The target was a GyrI-like small molecule binding domain protein from Rhodococcus.

Target sequence: MTLQHIPTRRLAFVRVTGPFGQGNAQAIADIRQWASRRGLLRDDAILCGIPRDDPSVTPPDECRYDAAIVVSDGLELDGAVGDDSLHGGEYAVFDVPHTAEGVGEAWSSIFGEIETRGLAVNNEPIFEMYTSELLARHLCQLWVPLQ

Starting minibinder sequence: SSARNGGLSRRQQRKLKRLLRQAFGMVAMGLSPKKAYEAYARAREVEEKIEREGPEEVRRAMIEYFRYLRRFRGFVTEEQAREFLRRLREILAE

The two are predicted to dock like this:
């Protein structure tokens, strides 16, 4: 686990609506294709998978998932993607195996370590983060927002 | 694995904990972090029962936990629910 402080970051995103898990891979493929056409999918590109709705209060067919790439503040976006921001602040960051099994199994250890260190979570979205370096190591990152 | 202890074998315990963690993992990322932490804490309680209780108490705790997770609409499909129950039955029958 590492602690990270980040400024608010600008995102270009493709959204899928429906039960979480459904369409996530296609949304990631779509934002990657969009970024590639614009020369933005460089080795230092940062991609995120962000659930936007709380399913305890949002019907399954209304749950939003954003597949996003971090972009510069000055980039002019087209109508093919949305324009949003990643909340700045403090995060607990965990490198995990980039498999459904590895990510799923990591969550118990993640919250266990947060608890042990006496950290408090907030209500900003938890998100998954990818870089070329992480993927070359068969890893991704899970970003847990802290108070 | 030793069924003669009256409880679950160590192999059964490991498999049940893995199934439980996978179930929690289905919802954790989509929940608000505070709700995800609450769901984690409830899973910890079930892990304690897996270590100490017999098959029937553990089966009830696992099903109750999964029903709790299903209250988070949109995270658990009917197929995932059937697979969870199938796996639970298989492990407890070992």

All structures and binding outcomes here were computed, and none was measured.

The first trial made the substitution K35G in helix 2 of the starting binder. Per the model, K35G probably lowered affinity for the target. K35 had rested against target D54, formed a salt bridge with it and hydrogen-bonded to target S56. The variant could not be placed reliably, so its contacts were unknown, but glycine may have both removed those interactions and loosened the helix. The starting design remained the template, the best design so far and the basis for the next trial.

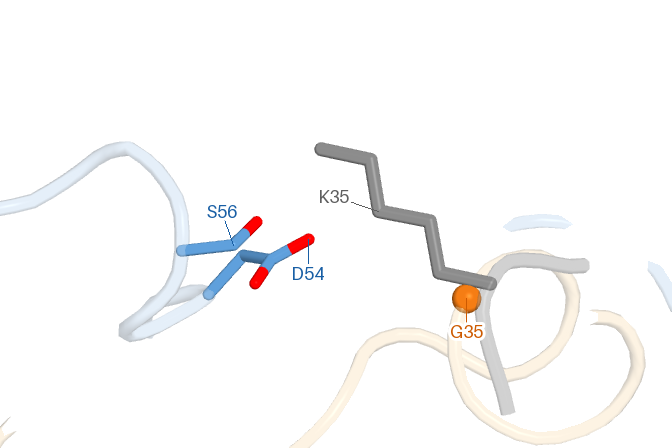
K35G beside target D54 and S56, with the old side chain in gray, the new residue in orange and target residues in blue. Here and below, any dashes link polar atoms that lie close in one sampled model; the text goes by what most predictions agree on, which may be fewer bonds.

The S32R variant, altered in the loop between binder helices 1 and 2, was predicted to bind far more strongly than the template. Serine had only grazed target N123. Arginine hydrogen-bonded to the backbone of target R52 and N123 and lay against D54, N123 and P125, while binder K34 gained a backbone hydrogen bond to N123. Arginine's reach and hydrogen-bond donors probably suited these target loops well enough to outweigh the loss of binder K35's interactions with D54 and S56. S32R was carried forward.

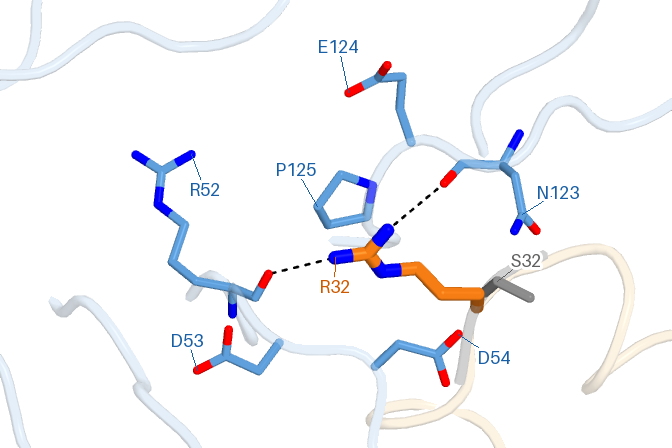
S32R among target R52, D53, D54, N123, E124 and P125.

In our computational screen, G30A+F72I was predicted to strengthen binding greatly. In helix 1, G30 had only skimmed the target, whereas alanine settled against target F20. In helix 3, F72 had no consistent contact in the template, whereas I72 formed a main-chain hydrogen bond with the backbone of target S56. Binder F75 also gained target P19 and P60, and binder R73 exchanged its contact with P60 for a hydrogen bond to the F20 backbone. A helix-favoring methyl group beside an aromatic ring and better backbone pairing were both plausible contributors, but the trial did not separate them. Both substitutions entered the template.

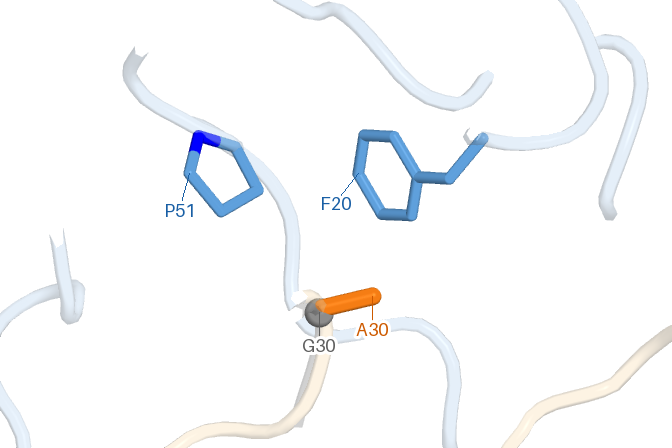
G30A near target F20 and P51.

L31Y versus the template gave a large predicted binding advantage to the template. In the loop after helix 1, leucine had made only glancing contact with target P55 and I126. Tyrosine sat more fully against P55, and binder F75 gained target F20, while binder R73 lost its hydrogen bond to the F20 backbone. These changes did not readily explain so large a drop, though the bulkier ring may have strained the loop. L31 was kept.

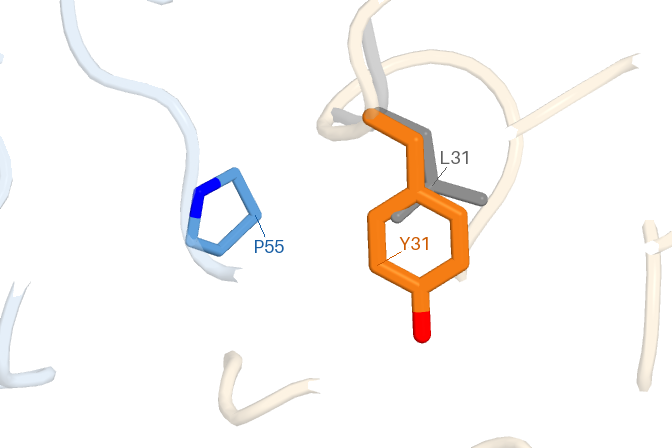
L31Y next to target P55.

What P33L+K35H did to modelled binding was weaken it sharply. Early in helix 2, P33 had nestled among target V121, N122, N123, E124, I126 and P145, whereas K35 by now only brushed target S56. No reliable bound arrangement emerged for the variant. Losing the compact proline ring from so close a fit was a plausible cause, but a cost from the histidine could not be excluded. Neither substitution was retained.

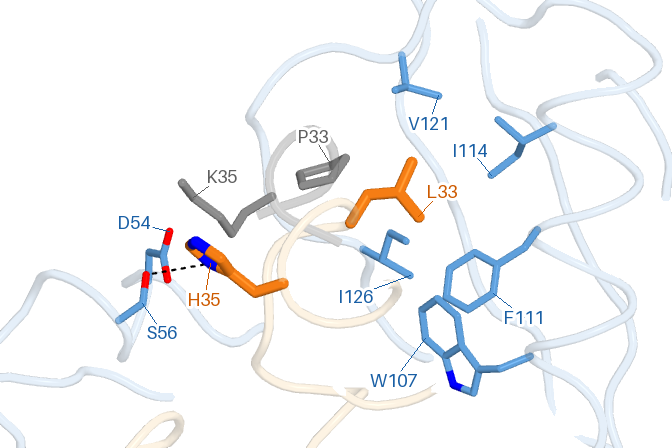
P33L+K35H with target D54, S56, W107, F111, I114, V121 and I126.

For Y37M, predicted binding to the target held about steady. The helix 2 tyrosine had leaned on target F111 and E115, and methionine kept both contacts while also reaching V121. A flexible nonpolar side chain could apparently cover this patch about as well as an aromatic ring, and the added contact brought no clear benefit. The template kept Y37.

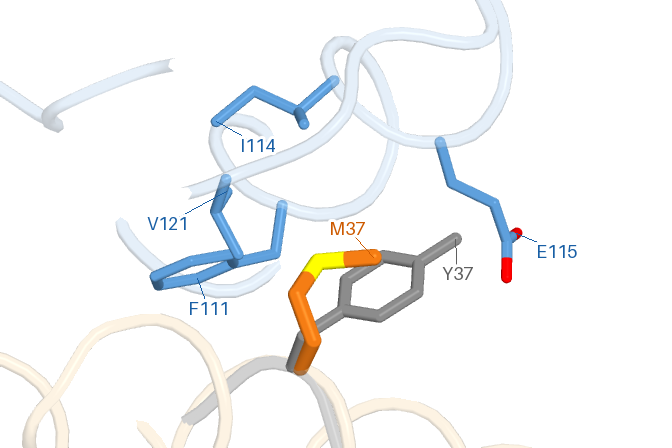
Y37M alongside target F111, I114, E115 and V121.

Per the model, A28L+A30R probably lowered affinity by a wide margin. Both helix 1 positions kept their partners, with L28 against target W107 and R30 against target F20. Farther back along the helix, however, binder R18 lost its salt bridges to target E101 and E105, and binder F24 lost target F111. This suggested that extra bulk had displaced the helix, although the effect could not be assigned to either substitution alone. Both alanines stayed.

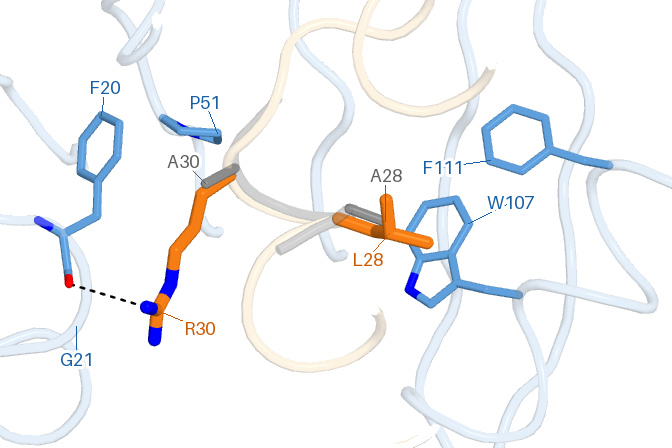
A28L+A30R with target F20, G21, P51, W107 and F111.

Binding was next assessed for the A30L variant, which was predicted to bind less strongly than the template. Leucine met target F20 just as alanine had, but the neighboring binder M29 lost contact with target I126. The space beside F20 probably accommodated a methyl group more easily than a long side chain, a reading consistent with the earlier variants carrying alanine or arginine here. A30 was retained.

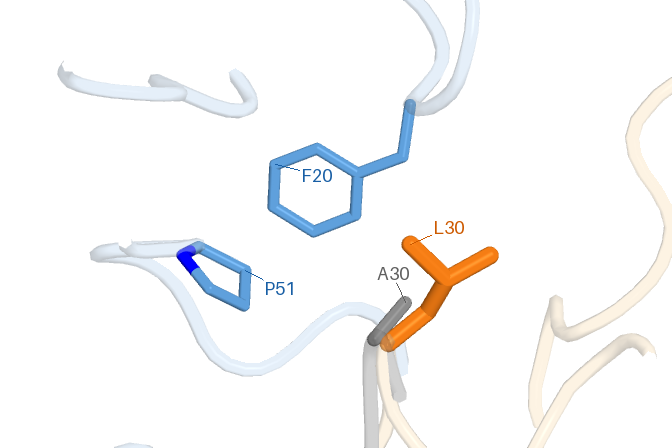
A30L beside target F20 and P51.

In our computational screen, A41R was predicted to leave binding essentially unchanged. This helix 2 alanine had made no lasting contact, and arginine reached only the edge of target E115. Elsewhere, binder R18 lost its salt bridge to target E101. Placing a positive charge near a glutamate was evidently not enough to form a useful ion pair, and the substitution was not adopted.

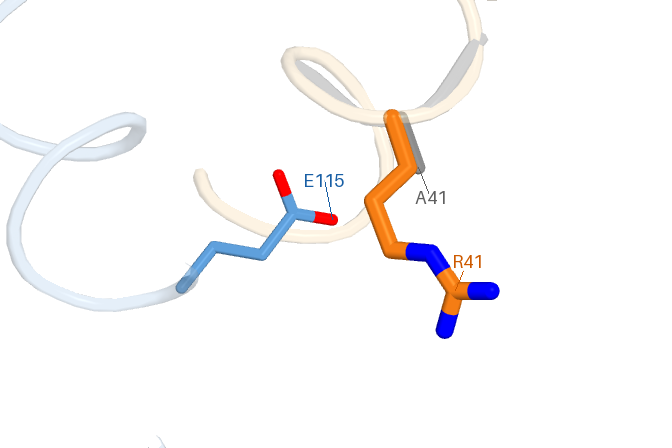
A41R near target E115.

R73A versus the template gave the predicted binding advantage to the variant. In the loop after helix 3, arginine had lain against target F20 and hydrogen-bonded to its backbone, whereas alanine only grazed target P55. The nearby binder F75 gained contact with F20 and P55 while giving up target P60, and binder M29 lost target I126. Removing the long side chain may have let the F75 ring seat better on this nonpolar surface, repaying the lost hydrogen bond. R73A joined the template.

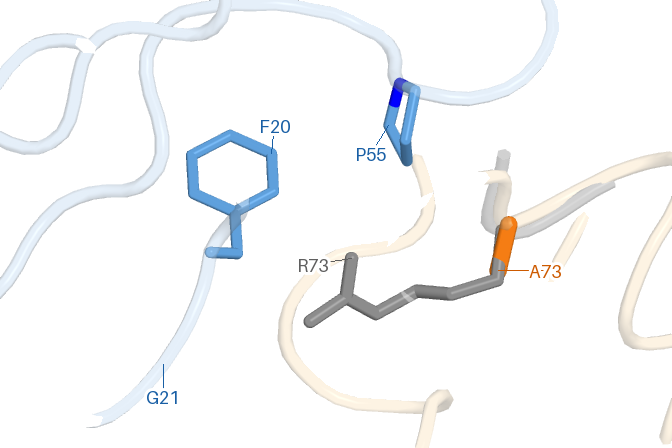
R73A with target F20, G21 and P55.

What R18K did to computed binding was leave it about as it was. The helix 1 arginine had formed salt bridges with target E101 and E105, while the shorter lysine scarcely reached E105. Those bridges may have contributed little, as is common for ion pairs exposed to water, or the retained positive charge may have supplied enough attraction at a distance. The template kept R18.

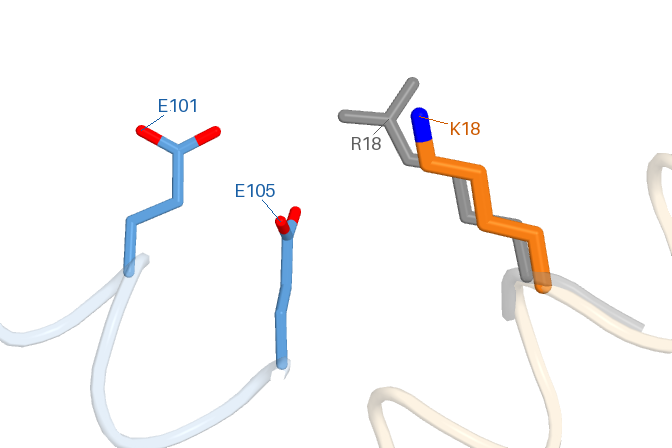
R18K opposite target E101 and E105.

For K34Y, binding to the target was expected to stay roughly level. Like lysine, tyrosine at this helix 2 position rested on target N122 and N123 and kept the backbone hydrogen bond to N123. It also reached target V121. Because a main-chain bond does not require a particular side chain, its survival may explain why so different a residue was tolerated. K34 stayed in place.

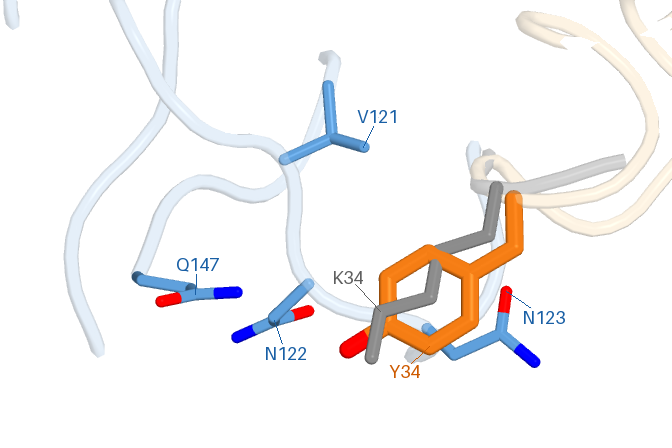
K34Y beside target V121, N122, N123 and Q147.

Per the model, M29Y probably did not appreciably alter affinity. The helix 1 methionine had fitted against target W107, F127 and E128. Tyrosine kept W107 but exchanged the others for contact with target P51 and a hydrogen bond to the backbone of target G21, and binder A30 also gained P51. The new interactions seemed roughly to balance those given up, and M29 was retained.

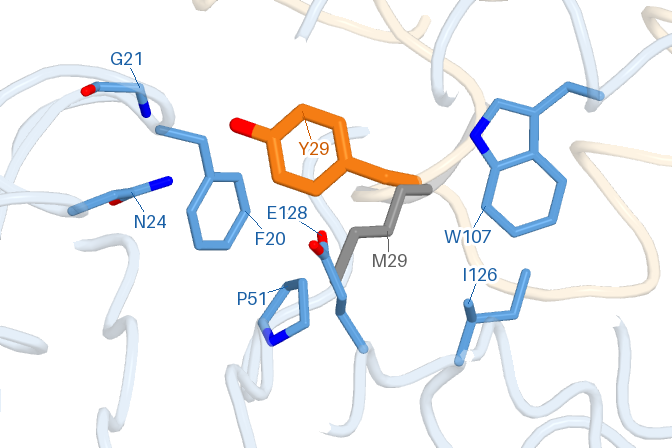
M29Y among target F20, G21, N24, P51, W107, I126 and E128.

When the G25Y variant was assessed, it was predicted to bind far less strongly than the template. Glycine in helix 1 had lightly touched target G104 and W107, and tyrosine pressed against both as well as S108. Although binder M29 regained target I126, binder R21 and F24 both lost S108, and binder Q22 lost its hydrogen bond to target E105. Glycine probably allowed the binder and target helices to approach closely, and the large ring may have wedged them apart. G25 was kept.

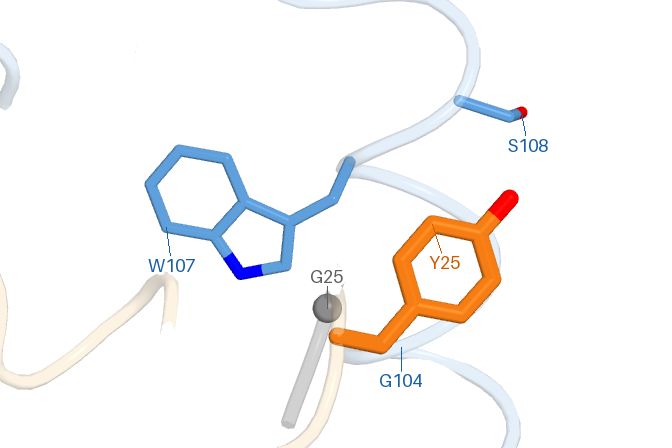
G25Y facing target G104, W107 and S108.

In our computational screen, Y40S+I72V was predicted to weaken binding. Y40 in helix 2 had spanned target S108, F111 and G112, whereas serine reached only F111. Valine in helix 3 preserved the main-chain hydrogen bond with target S56, and binder Q22 lost its bond to target E105. Reduced coverage of the target helix seemed the likelier cause, but neither substitution was tried alone. The template was left unchanged.

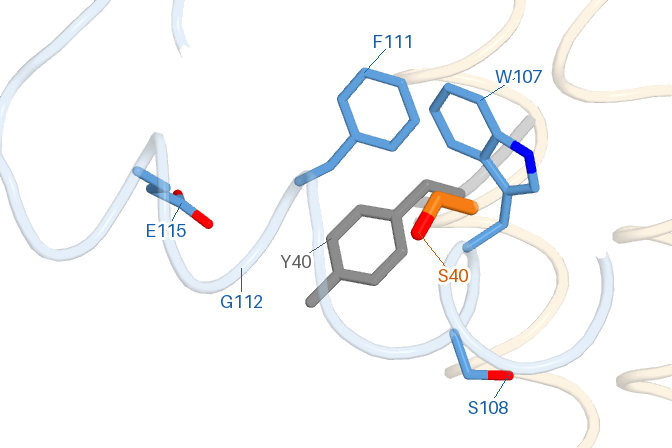
Y40S with target W107, S108, F111, G112 and E115.

A73E+F75Y versus the template gave the predicted binding advantage to the template. Both positions lay in the loop after helix 3. Alanine had made marginal contact with target P55, and glutamate merely skirted target F20 and P55. F75 had covered target P19, F20 and P55, but tyrosine held only P19. An added charge or hydroxyl may have been a poor match for this nonpolar patch, though their separate effects were unresolved. Neither was carried forward.

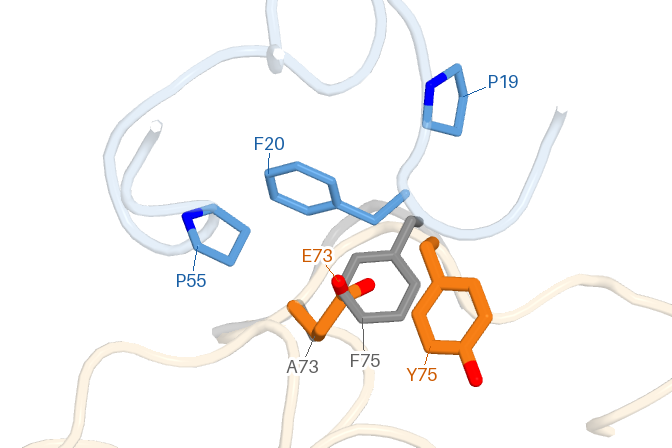
A73E+F75Y near target P19, F20 and P55.

The best design in the series carried G30A+S32R+F72I+R73A. It was predicted to bind far more strongly than the start, with a confidently modelled interface.

Final sequence: SSARNGGLSRRQQRKLKRLLRQAFGMVAMALRPKKAYEAYARAREVEEKIEREGPEEVRRAMIEYFRYLRRIAGFVTEEQAREFLRRLREILAE

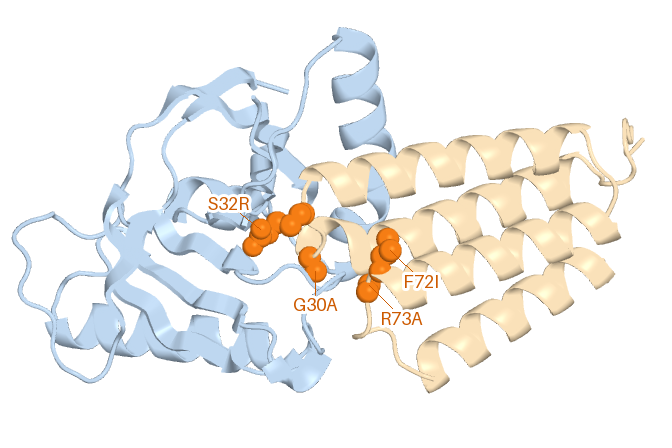
The whole final complex, with the target in pale blue, the binder in pale orange and the side chains that differ from the start as orange spheres.

Overall, the predictions favored a binder that covered target W107 and F111 with largely nonpolar side chains, here F24, A28, M29, A36, Y37 and Y40, while gripping the neighboring target loops. That grip came from a long hydrogen-bond donor at binder position 32, with arginine reaching the backbone of target R52 and N123, and from the compact binder P33 against target V121 to E124 and I126. Around target P19, F20 and P55, the preferred arrangement was binder F75 with alanines at 30 and 73, while binder I72 paired with the backbone of target S56. Binder positions 18, 29, 34, 37 and 41 tolerated the alternatives tried without a clear gain.

The predictions disfavored added bulk at binder positions 25, 30 and 31, and glycine at 35. Paired substitutions also argued, less conclusively, against enlarging A28, replacing P33, shrinking Y40, or combining an acidic residue at 73 with a hydroxyl at 75. In the models, this target favored small residues where the surfaces already met closely, and a long side chain where it could reach backbone partners in the loops.